# Mutating a minibinder against a DUF302 domain-containing protein

Our target was a DUF302 domain-containing protein from Bacteroidota.

Target sequence: MNTGNYYFSTRINGTFEEGEARLREALQAESFGIVSEIDFKSKMQEKLGATIRPYKILGACQVQSAFKALQHEPFIGLLMPCNTVIRESEDGVIEIAVVDTMMTMATVKNADLKCIADEVRLKLQKVILRIEGELE

Starting minibinder: NNSDSARREIRRLFRRMLRLLEELFELARRRRDEGDDEFAEEVFEILRQQSNQMVQFYQAFKNDEDLEEIIARMRDQIEFLEALLAALQ

The predicted pose of the binder on its target:
């Protein structure tokens, strides 16, 4: 697991489709549902006629955590869902990243959301570890 | 061989840390729900720091750094988390 200033990430071998399947399985195993999906390769081709390497955003949500958050912070939807990214790098390796919810906690001064964000952060770290084969 | 054994041990300790952190997060959350805000905030801060340390151990492990030192430090952190869990129950 690699740590950036706003994300946790990993690099994996295989096809983009295999990597996406692994991301979806890992999210489901940690009780995340996919509530949004953006295919930027298709979008750039459609809107600009431009070709880029495969790049998808999957918006992930734990329903119970989202329900609590909506009850306690009226504009929390600006920081939800938890975005995840799968992309193909220039060397053909598949990269997967998840958001570090510690950033969202720093911008929302609401104690009820702190524990939600901390729990979700641990679950998103576990998503990366599952993709790396470190969890059963 | 020794390197493979050390890597298996690190993965085992890492899974143990994750289970301890999840249990401590659950305990802190329950105390927050019961209205003990000051207690819960102190525990969340500790657990956030412990999670950051766990990620650093994992990065050191993936970079093939000193595996025996990593094991020793992970065992120390597990002992701390186990003592914290016992004290807070």
């Amino acid at each position: 697991m690699n740590t950036g200033n706003y994300y946790f990430s990993t690099r994996i071998n295989g096809t983009f489709e295999e990597g996406e399947a692994r991301l979806r399985e890992a999210l489901q195993a940690e009780s995340f549902g996919i509530v949004s999906e953006i295919d930027f390769k298709s979008k750039m081709q459609e809107k600009l006629g431009a070709t880029i390497r495969p790049y998808k955003i999957l918006g992930a949500c734990q329903v119970q955590s989202a329900f609590k958050a909506l009850q306690h912070e009226p504009f929390i939807g600006l920081l939800m869902p938890c975005n995840t990214v799968i992309r193909e790098s220039e060397d053909g390796v598949i990269e997967i990243a998840v958001v570090d919810t510690m950033m969202t906690m720093a911008t929302v001064k609401n104690a009820d959301l702190k524990c939600i964000a901390d729990e979700v952060r641990l679950k998103l770290q576990k998503v990366i570890l599952r993709i790396e084969g470190e969890l059963e | 061989n020794n390197s493979d054994s050390a890597r298996r041990e690190i993965r085992r300790l890492f899974r143990r840390m994750l289970r301890l952190l999840e249990e401590l997060f659950e305990l802190a959350r329950r105390r927050r729900d019961e209205g003990d805000d000051e207690f819960a905030e102190e525990v969340f801060e500790i657990l956030r720091q412990q999670s950051n340390q766990m990620v650093q151990f994992y990065q050191a492990f993936k970079n093939d750094e000193d595996l025996e030192e990593i094991i020793a430090r992970m065992r120390d952190q597990i002992e701390f988390l186990e003592a914290l869990l016992a004290a807070l129950q």

Every structure and every effect on binding you will meet here came from computation, with no experiment behind it.

## E26R

Our model suggested that E26R enhanced recognition of the target. On the binder's first helix, Glu26 had sat near the target's Glu119, negative against negative. Arginine only grazed that residue, so the benefit probably came from removing repulsion. This candidate became the parent, our best design so far.

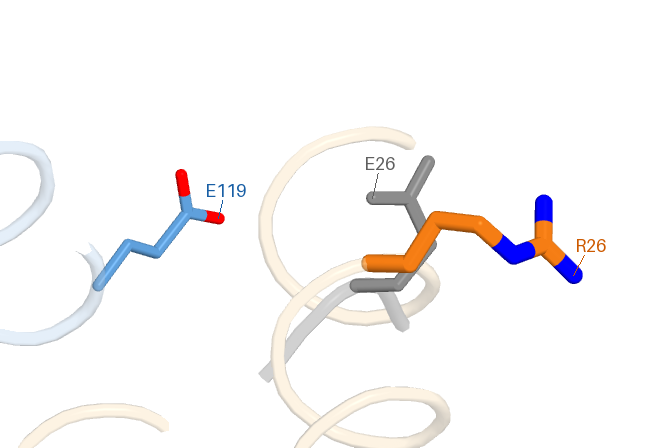
E26R beside target Glu119, with the old side chain gray, the new one orange and target residues blue. Dashes in these pictures mark polar contacts in a single prediction; the text goes by what most predictions agree on, which may be fewer bonds.

## L21Y and R48D

The predicted binding outcome for L21Y with R48D was a heavy loss, so the parent stayed. Binder Leu21 had rested against target Leu122, and Arg48, on the second helix, against target Met102 and Asp118. The candidate could not be placed reliably on the target. Tyrosine's bulk or an aspartate facing Asp118 might have been responsible.

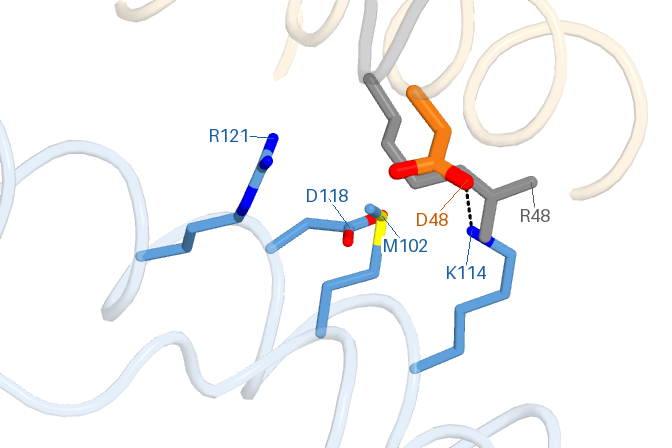
R48D with target Met102, Lys114, Asp118 and Arg121.

## F44Y and K62R

The F44Y and K62R candidate brought no gain and no loss in predicted binding. On the second helix, Phe44 had leaned on target Cys115 and Asp118; tyrosine leaned on Cys115 and Glu119, hydrogen-bonding to the latter. Arg62 formed a salt bridge with target Glu132, where lysine had lacked a steady partner. Despite those new bonds, we kept the parent.

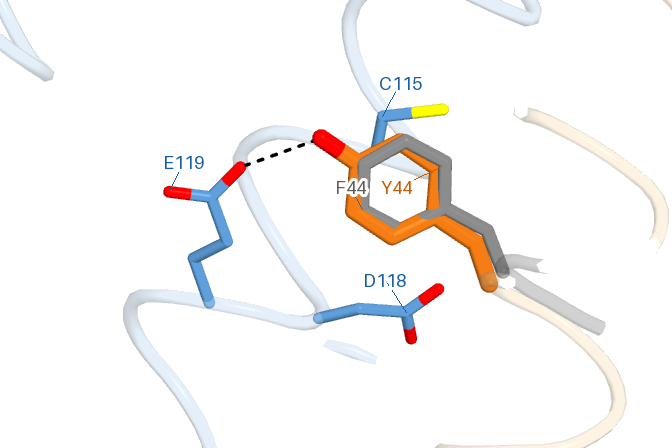
F44Y with target Cys115, Asp118 and Glu119.

## F44L

Set against the parent, F44L showed superior modelled binding and was carried forward. Leucine only brushed target Cys115 and Asp118, while binder Arg29 settled against Cys115 and binder Phe25 lost its packing on Glu119. Perhaps the smaller side chain made room for Arg29.

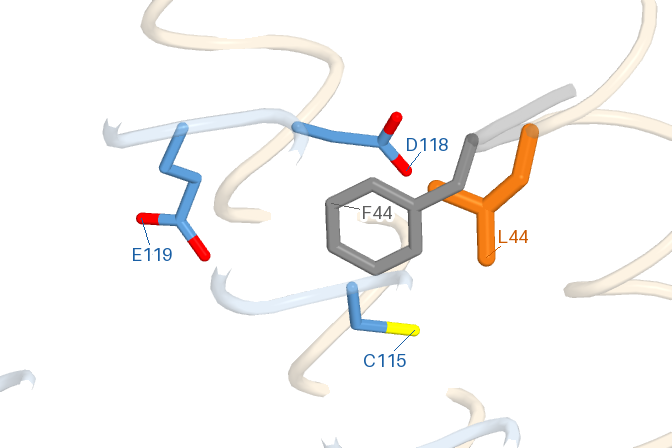
F44L with target Cys115, Asp118 and Glu119.

## F14I, R15Y, E22R and R48K

Our model suggested that F14I, R15Y, E22R and R48K together severely hindered recognition. No trustworthy complex emerged, and we dropped them. In the parent, Phe14 had touched target Leu129, Arg15 had hydrogen-bonded to the Glu134 backbone, and Arg48 had paired with Asp118. Binder Glu22 had formed salt bridges with target Lys123 and Lys126, making its charge reversal a natural, though unproven, suspect.

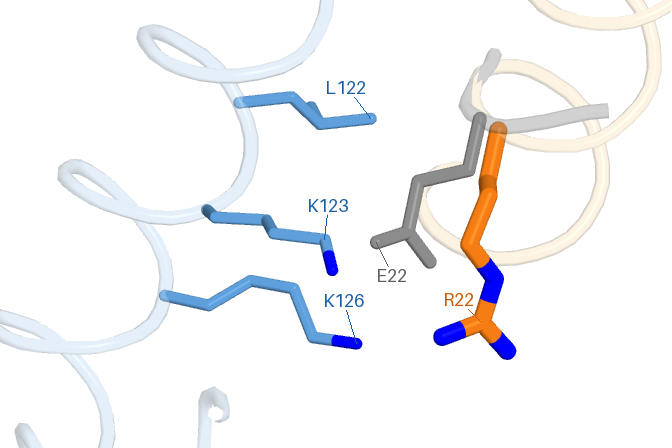
E22R with target Leu122, Lys123 and Lys126.

## N52D and I78V

For N52D with I78V, the computed binding outcome was a gain, and both entered the parent. On the second helix, Asn52 had hydrogen-bonded to target Arg121; aspartate, similar in shape but charged, made a salt bridge instead. That was the likelier explanation, since position 78, on the third helix, had no lasting target contact either way.

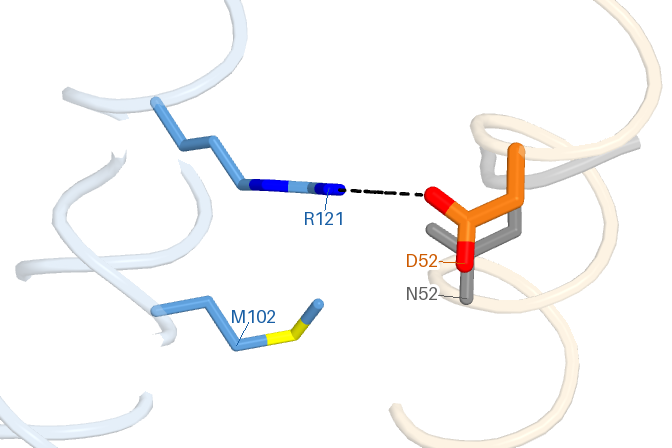
N52D with target Met102 and Arg121.

## L44E, V55I and Q59E

The L44E, V55I and Q59E candidate was one to drop, with much weaker predicted binding. Glu44 still touched target Cys115 but brought negative charge near Asp118, a plausible penalty. Ile55 lay against target Met1 as valine had, and Glu59 kept glutamine's hydrogen bond to the Met1 backbone but lost the one to Thr3. Elsewhere, binder Arg15 let go of the Glu134 backbone.

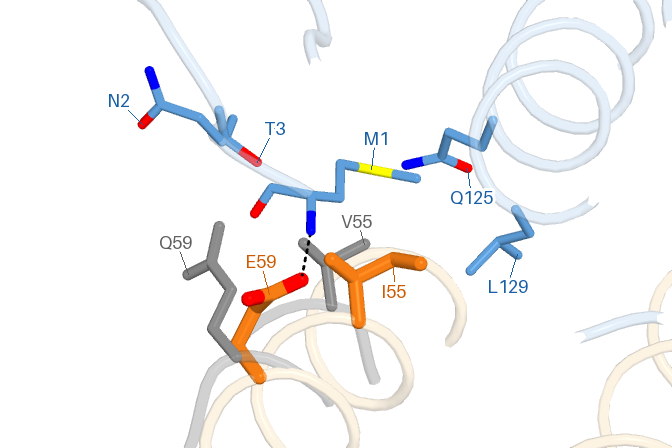
Q59E and V55I with target Met1, Asn2, Thr3, Gln125 and Leu129.

## R30E, D33E and S51N

When R30E, D33E and S51N were set against the parent, modelled binding was far superior, and we adopted all three. Binder position 30 had no steady target partner before or after, Glu33 came just within reach of target Lys68, and Asn51 hydrogen-bonded to target Gln125 as serine had. Binder Arg48 no longer sat near the like-charged target Lys114, but Tyr58 lost its hydrogen bond to Glu134. These contacts did not explain so large a change.

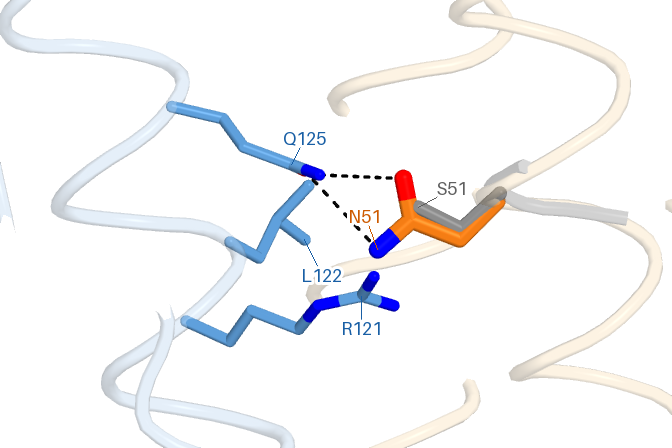
S51N with target Arg121, Leu122 and Gln125.

## R29E and V55T

Our model suggested that R29E with V55T greatly hindered recognition, leaving the parent in place. Glutamate at binder position 29 still touched target Cys115 but gave up arginine's salt bridge with Glu119. Valine at 55 had nestled against target Met1, whereas the more polar threonine only skimmed Met1, Thr3 and Gln125. Either change could have been costly.

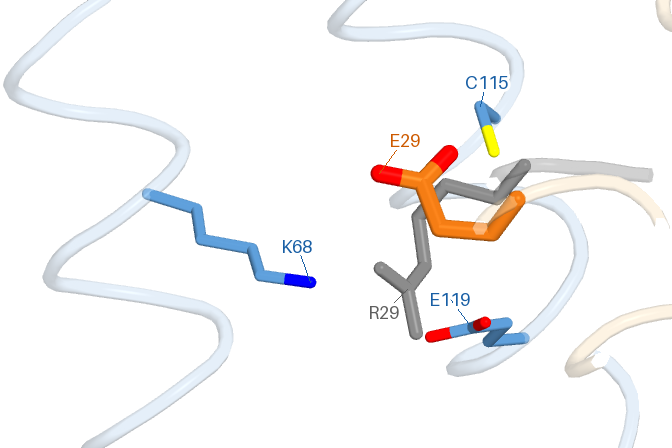
R29E with target Lys68, Cys115 and Glu119.

## F39G

The predicted binding outcome for F39G was a large loss, and we discarded it. Neither residue at this second-helix position held a target contact, and binder Arg32 and Tyr58 actually gained interactions. The interface offered no explanation, but trading a large hydrophobic ring for flexible glycine may have unsettled the binder's fold.

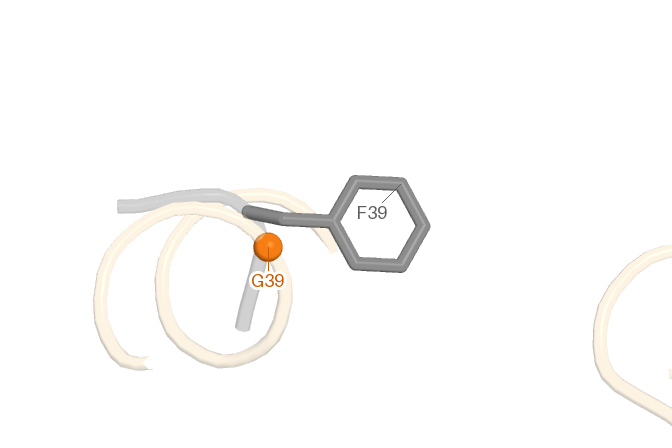
F39G, with no target residue near enough to draw.

## F80K

F80K gave neither gain nor loss in expected binding, so the parent stood. This third-helix position made no consistent target contact as phenylalanine or lysine. Binder Arg48 left target Met102 and neared Lys114, with little apparent consequence.

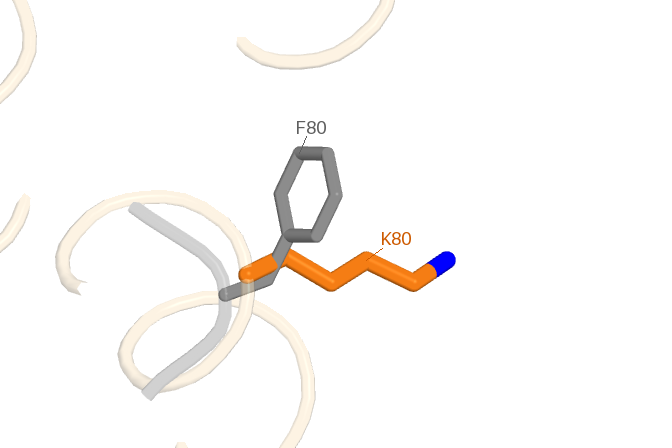
F80K, with no target residue within drawing range.

## F14L, E38D, Q77D and F80K

Set against the parent, the candidate carrying F14L, E38D, Q77D and F80K was superior in predicted binding and took its place. Leu14 only grazed target Leu129, where phenylalanine had packed, while binder Leu21 gained packing against target Leu122. Positions 38, 77 and 80 formed no steady target contacts. The first helix may have seated better, but we could credit no single mutation.

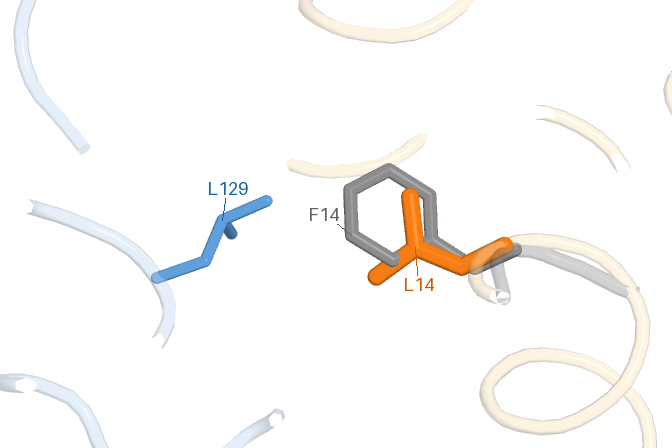
F14L beside target Leu129.

## L18I

Our model suggested that L18I did not appreciably affect recognition, and we retained leucine. Binder Leu18 had reached target Lys126, Leu129 and Leu135; isoleucine kept only Lys126. Meanwhile binder Phe25 replaced Leu21 against target Leu122, so the first helix seemed to tolerate some repacking.

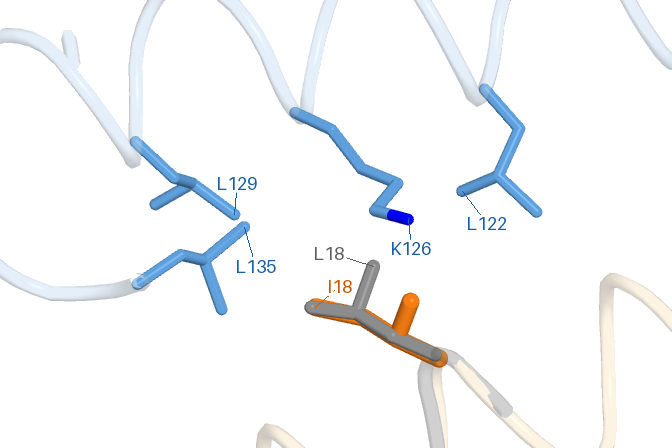
L18I with target Leu122, Lys126, Leu129 and Leu135.

## R11T, R15Y, L44V and Q59R

For R11T, R15Y, L44V and Q59R, the computed binding outcome was a steep loss, and none was kept. Short, neutral Thr11 forfeited arginine's salt bridge with target Glu134, although Tyr15 preserved the backbone hydrogen bond there and packed against Glu134 and Leu135. Val44 stayed marginal, and Arg59 lost glutamine's hydrogen bonds to target Met1 and Thr3. The missing polar links were the likeliest cause.

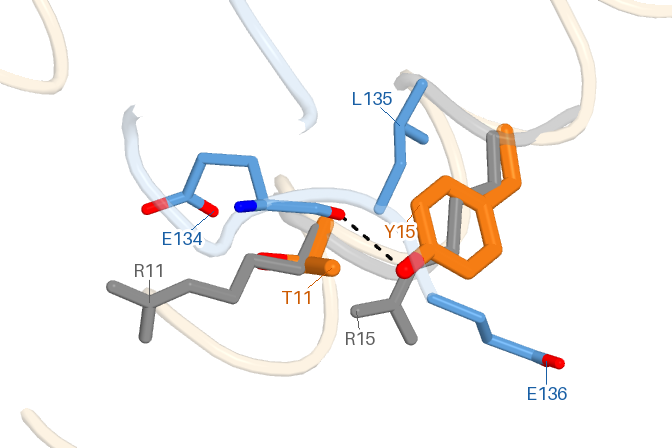
R15Y and R11T with target Glu134, Leu135 and Glu136.

## L21I, R29D and F61K

The L21I, R29D and F61K candidate was a discard, predicted to bind far worse. Ile21 drew back from target Leu122. Asp29 paired with target Lys68 but faced Glu119 with like charge, where arginine had made a salt bridge. Lys61 turned a glancing contact with target Glu134 into a salt bridge. The new pairings apparently could not offset what was lost.

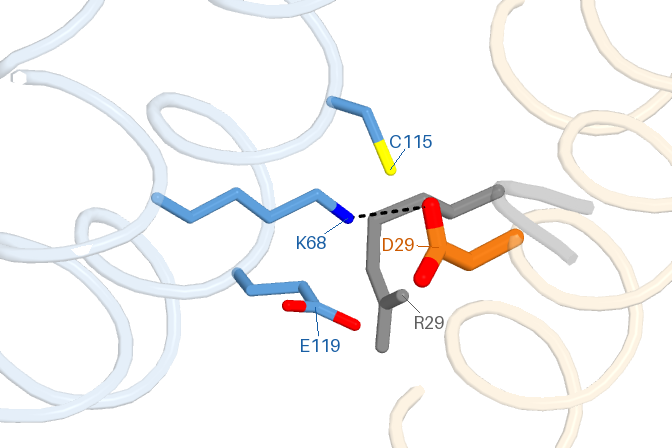
R29D with target Lys68, Cys115 and Glu119.

## F25L, R48K and Y58A

With F25L, R48K and Y58A set against the parent, modelled binding was far inferior, and the parent remained. Leu25 extended phenylalanine's contact with target Asp118 to Cys115 and Glu119, but Lys48 lost the salt bridge to Asp118. Binder Tyr58 had spanned target Met1, Leu129, Glu132 and Glu134, hydrogen-bonding to Glu132; alanine reached only Met1. The changes at 48 and 58 may both have mattered.

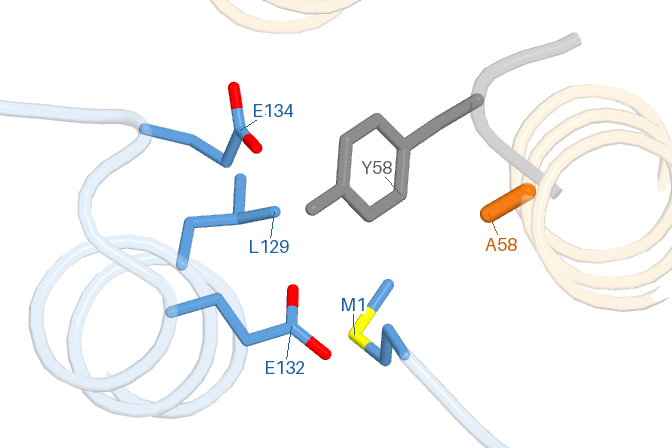
Y58A with target Met1, Leu129, Glu132 and Glu134.

## The resulting design

Our best design carried F14L, E26R, R30E, D33E, E38D, F44L, S51N, N52D, Q77D, I78V and F80K. It had a confidently modelled interface and was predicted to bind far better than the starting minibinder.

Final sequence: NNSDSARREIRRLLRRMLRLLEELFRLARERREEGDDDFAEEVLEILRQQNDQMVQFYQAFKNDEDLEEIIARMRDDVEKLEALLAALQ

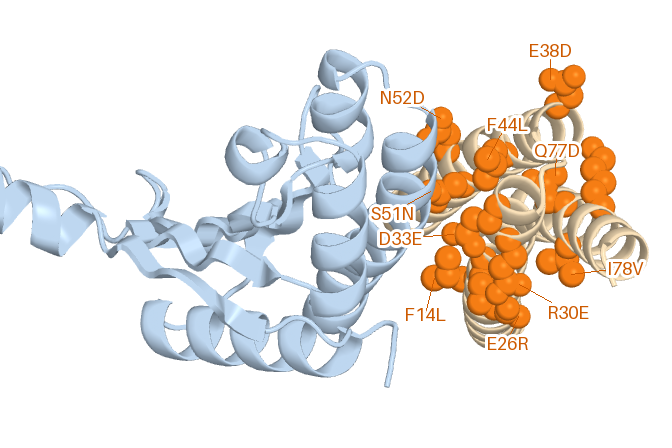
The whole final complex, with the target pale blue, the binder pale orange and side chains that differ from the start as orange spheres.

## What this target wants from a binder

The predictions favored matching the target's charges along the binder's first two helices. Arginines at 11, 29, 32 and 48 met target Glu134, Glu119, Asp112 and Asp118, respectively, and Lys62 also paired with Glu134. Binder Glu22 answered target Lys123 and Lys126, and Asp52 answered Arg121.

They also favored hydrophobic binder residues against the target's nonpolar side chains: Leu18 on Leu129 and Leu135, Leu21 on Leu122, and Val55 on Met1. Binder Tyr58 supplied broad packing and a hydrogen bond, while Arg15, Asn51 and Gln59 hydrogen-bonded to the target's Glu134 backbone, Gln125 and amino terminus. At position 44, leucine was preferred to phenylalanine.

Finally, the predictions argued against acidic residues at binder positions 26, 29, 44 and 48, near target Asp118 and Glu119, against lysine at 48 or alanine at 58, and against glycine at 39. Apart from those at 26 and 39, these warnings came from combined mutations, so they remained inferences.